Student: The target is an invasion associated locus B (IalB) protein from Rhodobacterales, or possibly one domain of it. Its sequence is: MLRSLLIVAAFAAASPAAAFRAENGLTVEPVDNATFYIPWRGQSGARHFWCAAGDYVIRELGLPTSTDIYRYDAPVRQQGEGIRFGFDPNRATATGLLRVQGGKSLNAAYARTFCNERLFDR

The starting minibinder, of 66 residues, is: MEELRALLSPEQREQLDAFKVKLEALGVNTDRMARKMLRIFEKYGFSEEEKANKIIDVIADYLESQ

This is the structural model for those sequences.
């Protein structure tokens, strides 16, 4: 019975490794304190990944909305490949977005606005 | 749409006008789109420059993905 009451340990063991579900349904997997990975999932384009990155930084990490986010995996990825993101500008690649102002980063608030997929409803 | 257009430079207004034609051809309700975008700006607290760029960038990205 005492071992059964240690279900708290089982809950901790059953918890995903800090995986986060973004507003658009993508999963965000922490890699380390400054790096996270977003797996590809179906019809995912660059804006879908940026949505998830911004959402994670704001809601899960609780960082300021002005926090700059950098994409680590260059555009023109093979289908099925996820994208790594982080806060180190020295690892940054192009954003993969058509018209991005201000270089190789998006702040978290800007990135999160891509989560509004229903903007274009009929 | 007039409220979004008011946030843009003359060059960006030309872009938005062209985008509106394409959006409506795809069946998008552009008045509803505009209201949703304005609500997002209020919710997340964008600067004026960020608002203008976001309008153009989000619509352009959507149209390219179609």
């Amino acid at each position: 019975m005492l071992r059964s009451l240690l279900i708290v340990a089982a809950f901790a063991a059953a918890s995903p490794a800090a995986a986060f579900r973004a507003e658009n349904g993508l999963t965000v997997e922490p890699v380390d304190n400054a790096t996270f990975y977003i797996p590809w999932r179906g019809q995912s384009g660059a804006r879908h990944f940026w949505c998830a990155a911004g959402d994670y930084v704001i809601r899960e990490l609780g960082l300021p909305t002005s926090t700059d986010i950098y994409r680590y995996d260059a555009p023109v990825r093979q289908q099925g490949e996820g994208i790594r993101f982080g806060f180190d500008p020295n690892r940054a690649t192009a954003t993969g977005l058509l018209r991005v102002q201000g270089g190789k980063s998006l702040n978290a608030a800007y990135a999160r606005t891509f989560c509004n997929e229903r903007l274009f409803d009929r | 749409m007039e409220e979004l257009r008011a946030l843009l430079s003359p060059e960006q207004r030309e872009q938005l006008d062209a985008f509106k034609v394409k959006l409506e051809a795809l069946g998008v309700n552009t008045d509803r789109m505009a209201r949703k975008m304005l609500r997002i700006f209020e919710k997340y607290g964008f600067s004026e420059e960020e608002k203008a760029n976001k309008i153009i960038d989000v619509i352009a990205d959507y149209l390219e993905s179609q």

Where does it sit?

Tutor: Against target helices and loops that mix greasy side chains, including Y110, F114, L119 and F120, with charged ones such as R47 and R99. The structures, and whether each change helps or hurts binding, are computed predictions unconfirmed by measurement.

Student: The start is our reference. What does Y44R+V58A do to the binder?

Tutor: Loop residue Y44 rests on target T113, and V58, in helix 4, on target F114 and F120. The pair is predicted to be harmful. The variant cannot be placed reliably; lost hydrophobic contact is one possible cause.

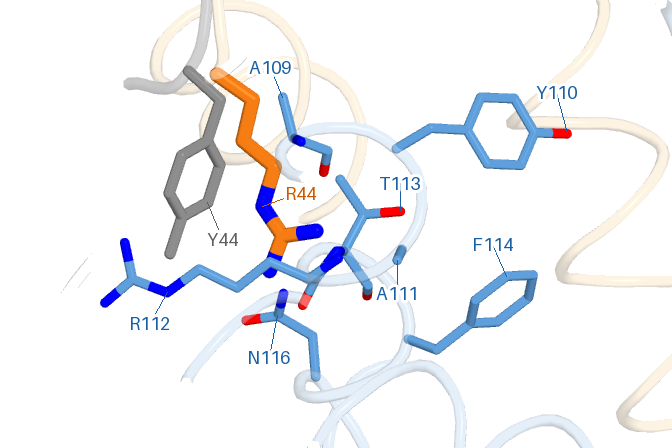
Y44R overlaid on the reference pose near target A109 and T113, with the old side chain gray, the new orange and target residues blue. Throughout, dashed lines are the polar contacts of just the one model drawn; the text follows the consensus of the predictions, so the two can differ.

Student: And D57P?

Tutor: D57, in helix 4, touches target R99 and hydrogen-bonds to Y110. Proline is predicted to be harmful, and no dependable pose emerges. It probably disturbs the helix as well as removing the carboxylate.

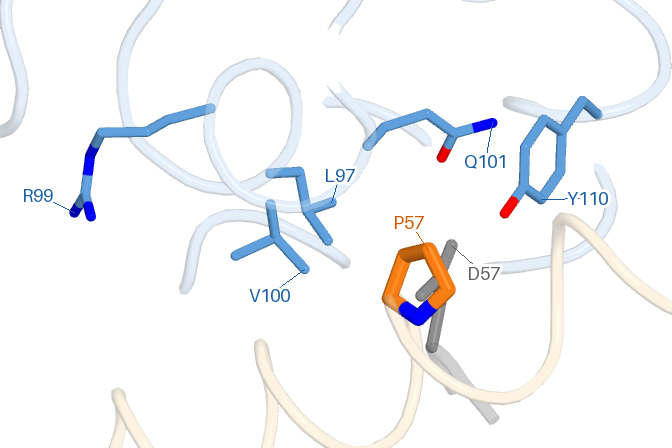
D57P beside target R99 and Y110.

Student: What about K54I+V58T?

Tutor: K54, also in helix 4, hydrogen-bonds to target T113 and the Y110 backbone, while V58 meets target F114 and F120. This trial is predicted to be very helpful and becomes the reference. I54 and T58 keep those neighbours, binder N53 gains target R99 and V100, and binder D57 gains target L97. The helix may seat better, though neither change can be credited alone.

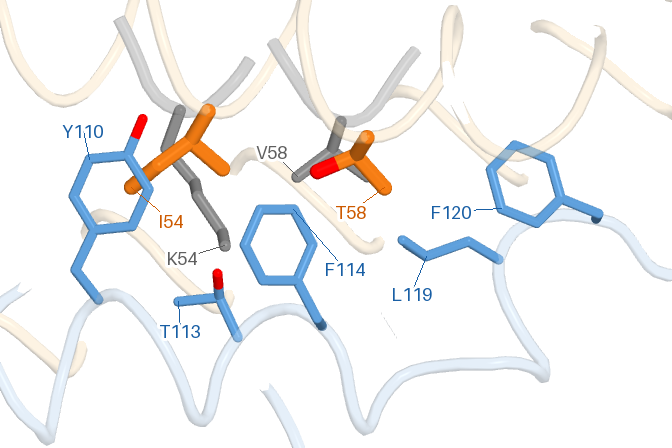
K54I+V58T among target Y110, T113, F114 and F120.

Student: How does G27W+I59L fare?

Tutor: Loop residue G27 grazes target R122, and I59 in helix 4 grazes target F120. The prediction is that they are harmful together. Both contacts grow, but binder L26 loses its backbone hydrogen bond to R122. Perhaps the loop needs glycine's flexibility.

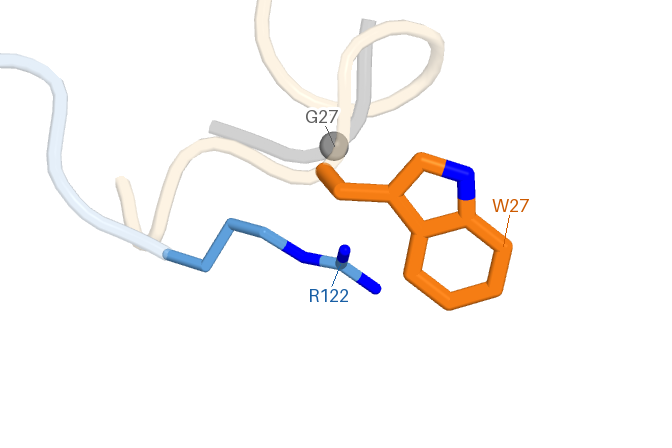
G27W beside target R122.

Student: And Q12M+E24I+K36S?

Tutor: In helix 2, Q12 skims target R99 and E24 has no lasting contact. K36, in helix 3, touches target L119 and bonds to the R118 backbone. Predicted to be helpful, all three carry forward. M12 lies against R99, I24 stays clear, and S36 makes only glancing contact. Methionine may suit the arginine's hydrocarbon stem, but its effect isn't isolated.

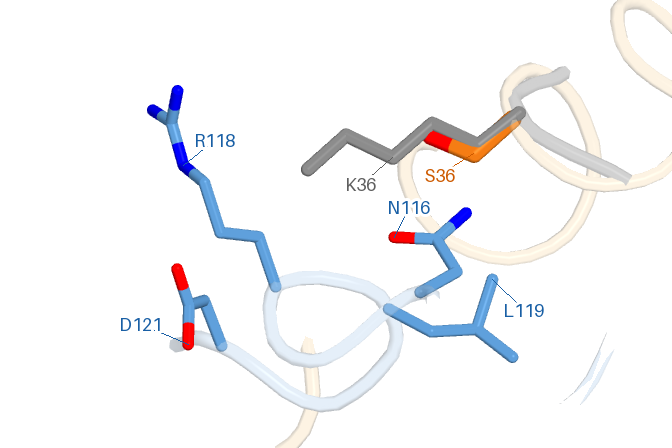
K36S near target N116, R118 and L119.

Student: What happens with F46M+T58V?

Tutor: Loop residue F46 covers target A109, Y110 and T113; T58 meets target F114 and F120. This combination is predicted to be harmful. V58 adds target L119, but M46 retains only A109, suggesting the ring's breadth matters.

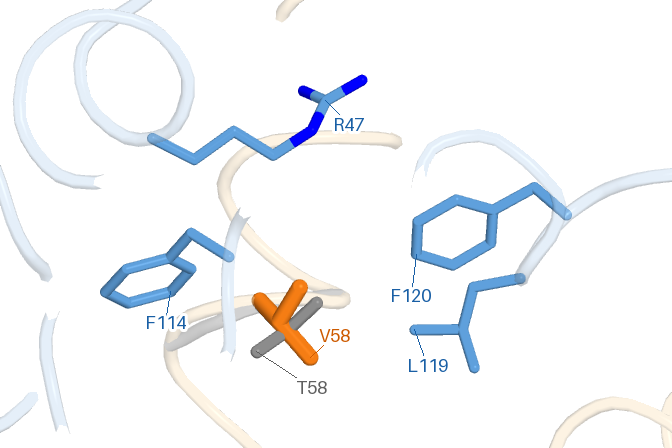
T58V near target F114, L119 and F120.

Student: What of Q15N+R32E+E50Y?

Tutor: Q15 in helix 2 brushes target L98 and R99, and R32 in helix 3 brushes target R118, D121 and R122. E50, in helix 4, hydrogen-bonds to target N107 and touches Y110. The set is predicted to be very harmful. N15 and E32 lose contact, while Y50 keeps its neighbours without the hydrogen bond, which may be part of the cost.

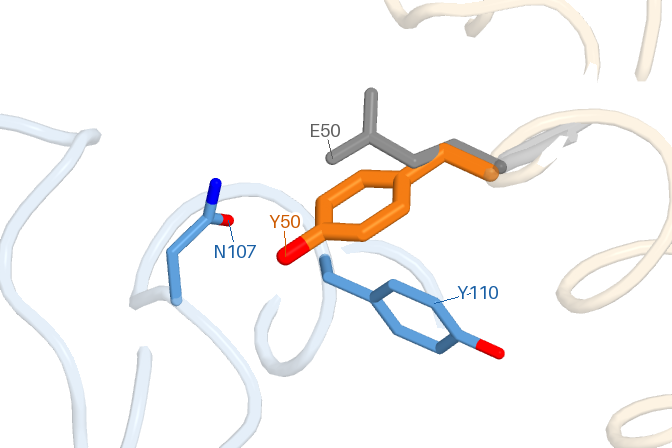
E50Y beside target N107 and Y110.

Student: And M12W+I54M?

Tutor: M12 leans on target R99, and I54 on target Y110 and T113. These changes are predicted to be strongly harmful. W12 adds target V100 and M54 keeps its partners, but binder F46, E50 and N53 lose target A109, N107 and R99, respectively. The new shapes may shift the binder.

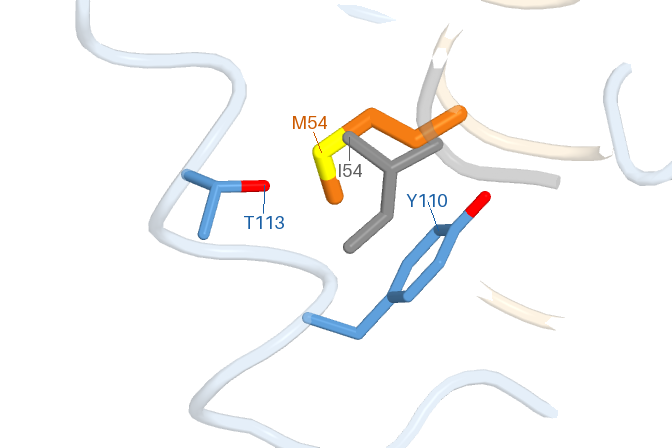
I54M against target Y110 and T113.

Student: How about N29Q+I40H+D61E?

Tutor: Loop residue N29 pairs backbones with target D121, and I40 in helix 3 skims target T113 and N116. D61, in helix 4, forms a salt bridge with target R47 and bonds to the A46 and R47 backbone. The predicted effect is very harmful. H40 gains a hydrogen bond to T113, but Q29 loses the pairing, and E61 the salt bridge and A46 bond. Glutamate may be too long here.

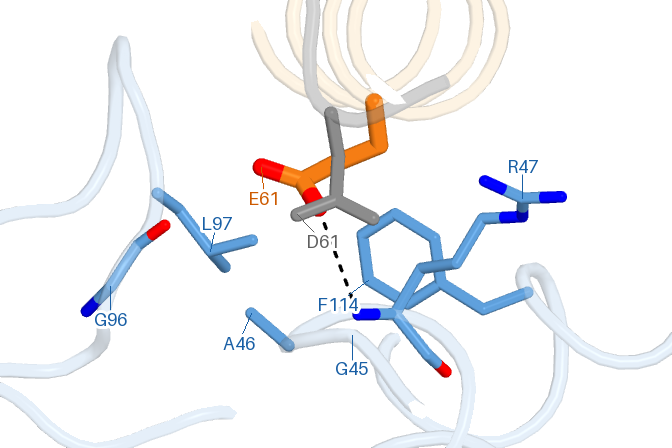
D61E near target A46, R47 and L97.

Student: What does M37F do?

Tutor: M37, in helix 3, touches target L119. The change is predicted to be helpful and joins the reference. F37 keeps that contact, and binder I40 now settles against target T113 and L119. The ring probably fills out this hydrophobic cluster.

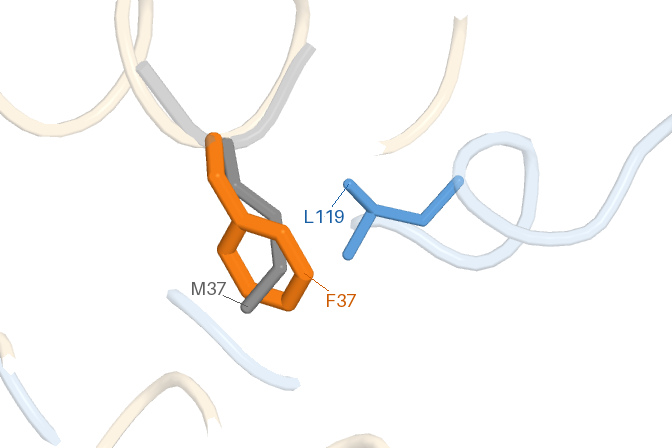
M37F beside target L119.

Student: And V28I+I54F+D61K?

Tutor: Loop residue V28 touches target F120, I54 meets target Y110 and T113, and D61 pairs with target R47. This trial is predicted to be severely harmful, leaving no trustworthy placement. Lysine may repel R47, and phenylalanine may crowd the interface.

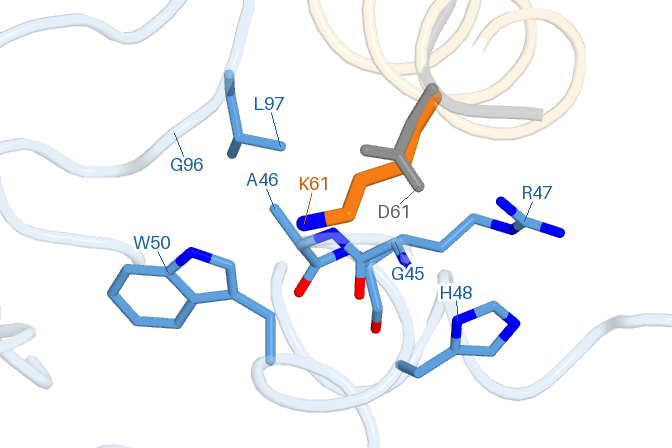
D61K overlaid on the reference pose near target A46 and R47.

Student: What about I24E+F37M+I54Y?

Tutor: I24 has no steady partner, F37 touches target L119, and I54 sits against target Y110 and T113. Together they are predicted to be harmful. Y54 trades Y110 for target F114 and L119, while binder I40 loses L119. Both tyrosine's bulk and the loss of the F37 ring could contribute.

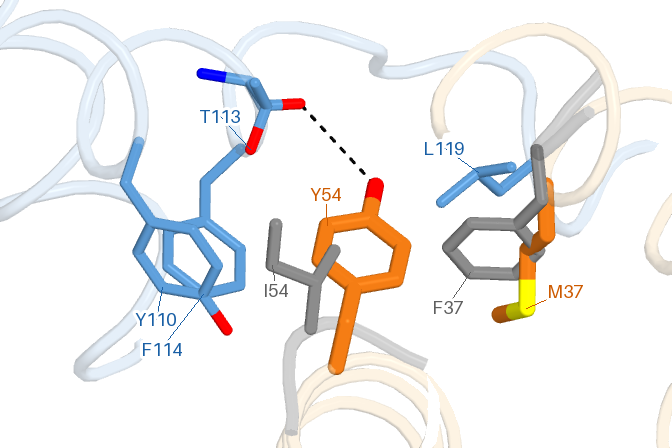
I54Y+F37M among target Y110, T113, F114 and L119.

Student: And M33F+S36A+S65W?

Tutor: In helix 3, M33 contacts target L119 and F120, and S36 grazes L119. S65, in helix 4, hydrogen-bonds to target R47. The trio is predicted to be harmful. F33 and A36 keep their neighbours; W65 reaches target Q43, S44, G45 and R77 but drops the R47 bond. Added surface apparently cannot offset the losses, which include binder E50's bond to target N107.

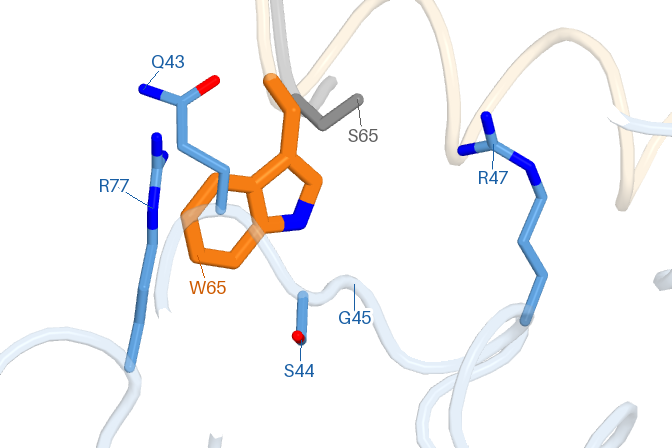
S65W near target Q43, S44, G45, R47 and R77.

Student: How does M33S+F46Y+D57E turn out?

Tutor: M33 covers target L119 and F120, and F46 covers target A109, Y110 and T113. D57 bonds to target Y110 and the backbone of L98, R99 and V100. Changing them is predicted to be very harmful. S33 and Y46 bond to the target backbone but cover less, and E57 holds only R99 and V100. Aspartate's shorter reach likely fits that loop better.

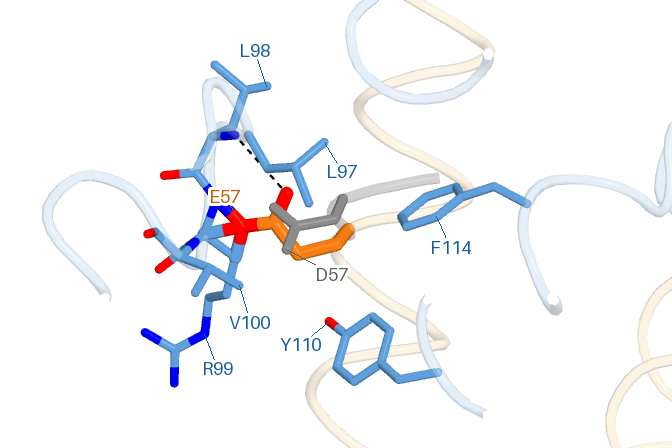
D57E near target L98, R99, V100 and Y110.

Student: And F19M+F37M?

Tutor: F19, in helix 2, brushes target L98, while F37 rests on target L119. The result is predicted to be harmful. M19 loses contact, and although M37 keeps L119, binder I40 again loses it. That fits the idea that F37 supports its neighbour.

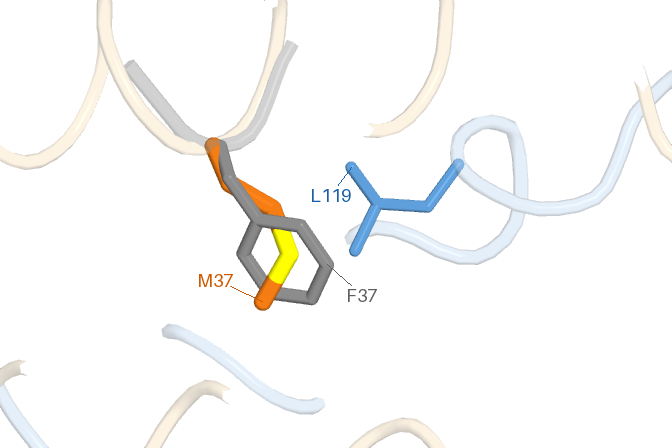
F37M beside target L119.

Student: What about G27W+N29W+I54Y?

Tutor: G27 and N29 adjoin target R122, N29 also pairs with target D121, and I54 meets target Y110 and T113. These are predicted to be highly harmful. The variant's position is uncertain, so contacts can't explain it, though crowding is plausible.

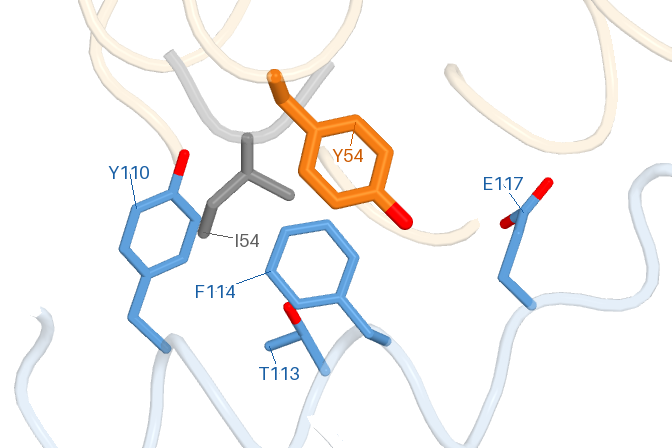
I54Y near target Y110, T113 and F114.

Student: Which design comes out best overall?

Tutor: The one carrying Q12M+E24I+K36S+M37F+K54I+V58T, predicted to bind far better than the start: MEELRALLSPEMREQLDAFKVKLIALGVNTDRMARSFLRIFEKYGFSEEEKANIIIDTIADYLESQ

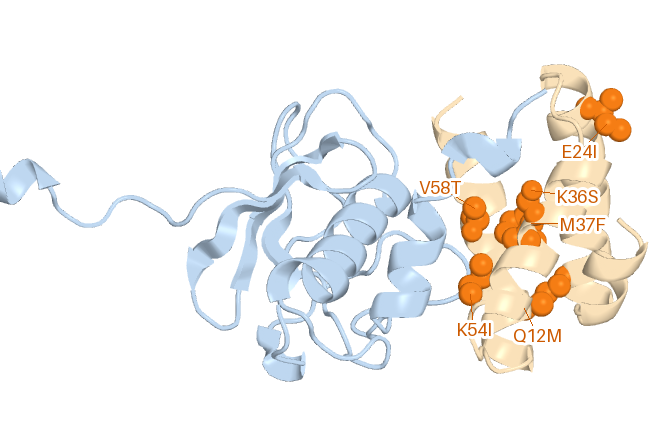
The final complex, target pale blue and binder pale orange, with side chains that differ from the start as orange spheres.

Student: So what does this target want from a binder?

Tutor: The predictions favor hydrophobic cover for target L119 and F120, from binder V28, M33, F37 and I40, and for target Y110 and T113, from binder F46 and I54. F37 has support as a single change; I54 and T58 help as a pair.

They also favor short acids: binder D57 against the target's L98 to V100 backbone, and binder D61 against target R47. Binder E50's bond to target N107 and binder N29's pairing with target D121 look worth keeping.

They disfavor proline at binder position 57 and, judging only from combined changes, longer acids at 57 or 61, lysine at 61, methionine or aromatics at 54, and tryptophan at 27. Side chains that preserve their neighbours' contacts tend to fare better than those that merely reach more of the target.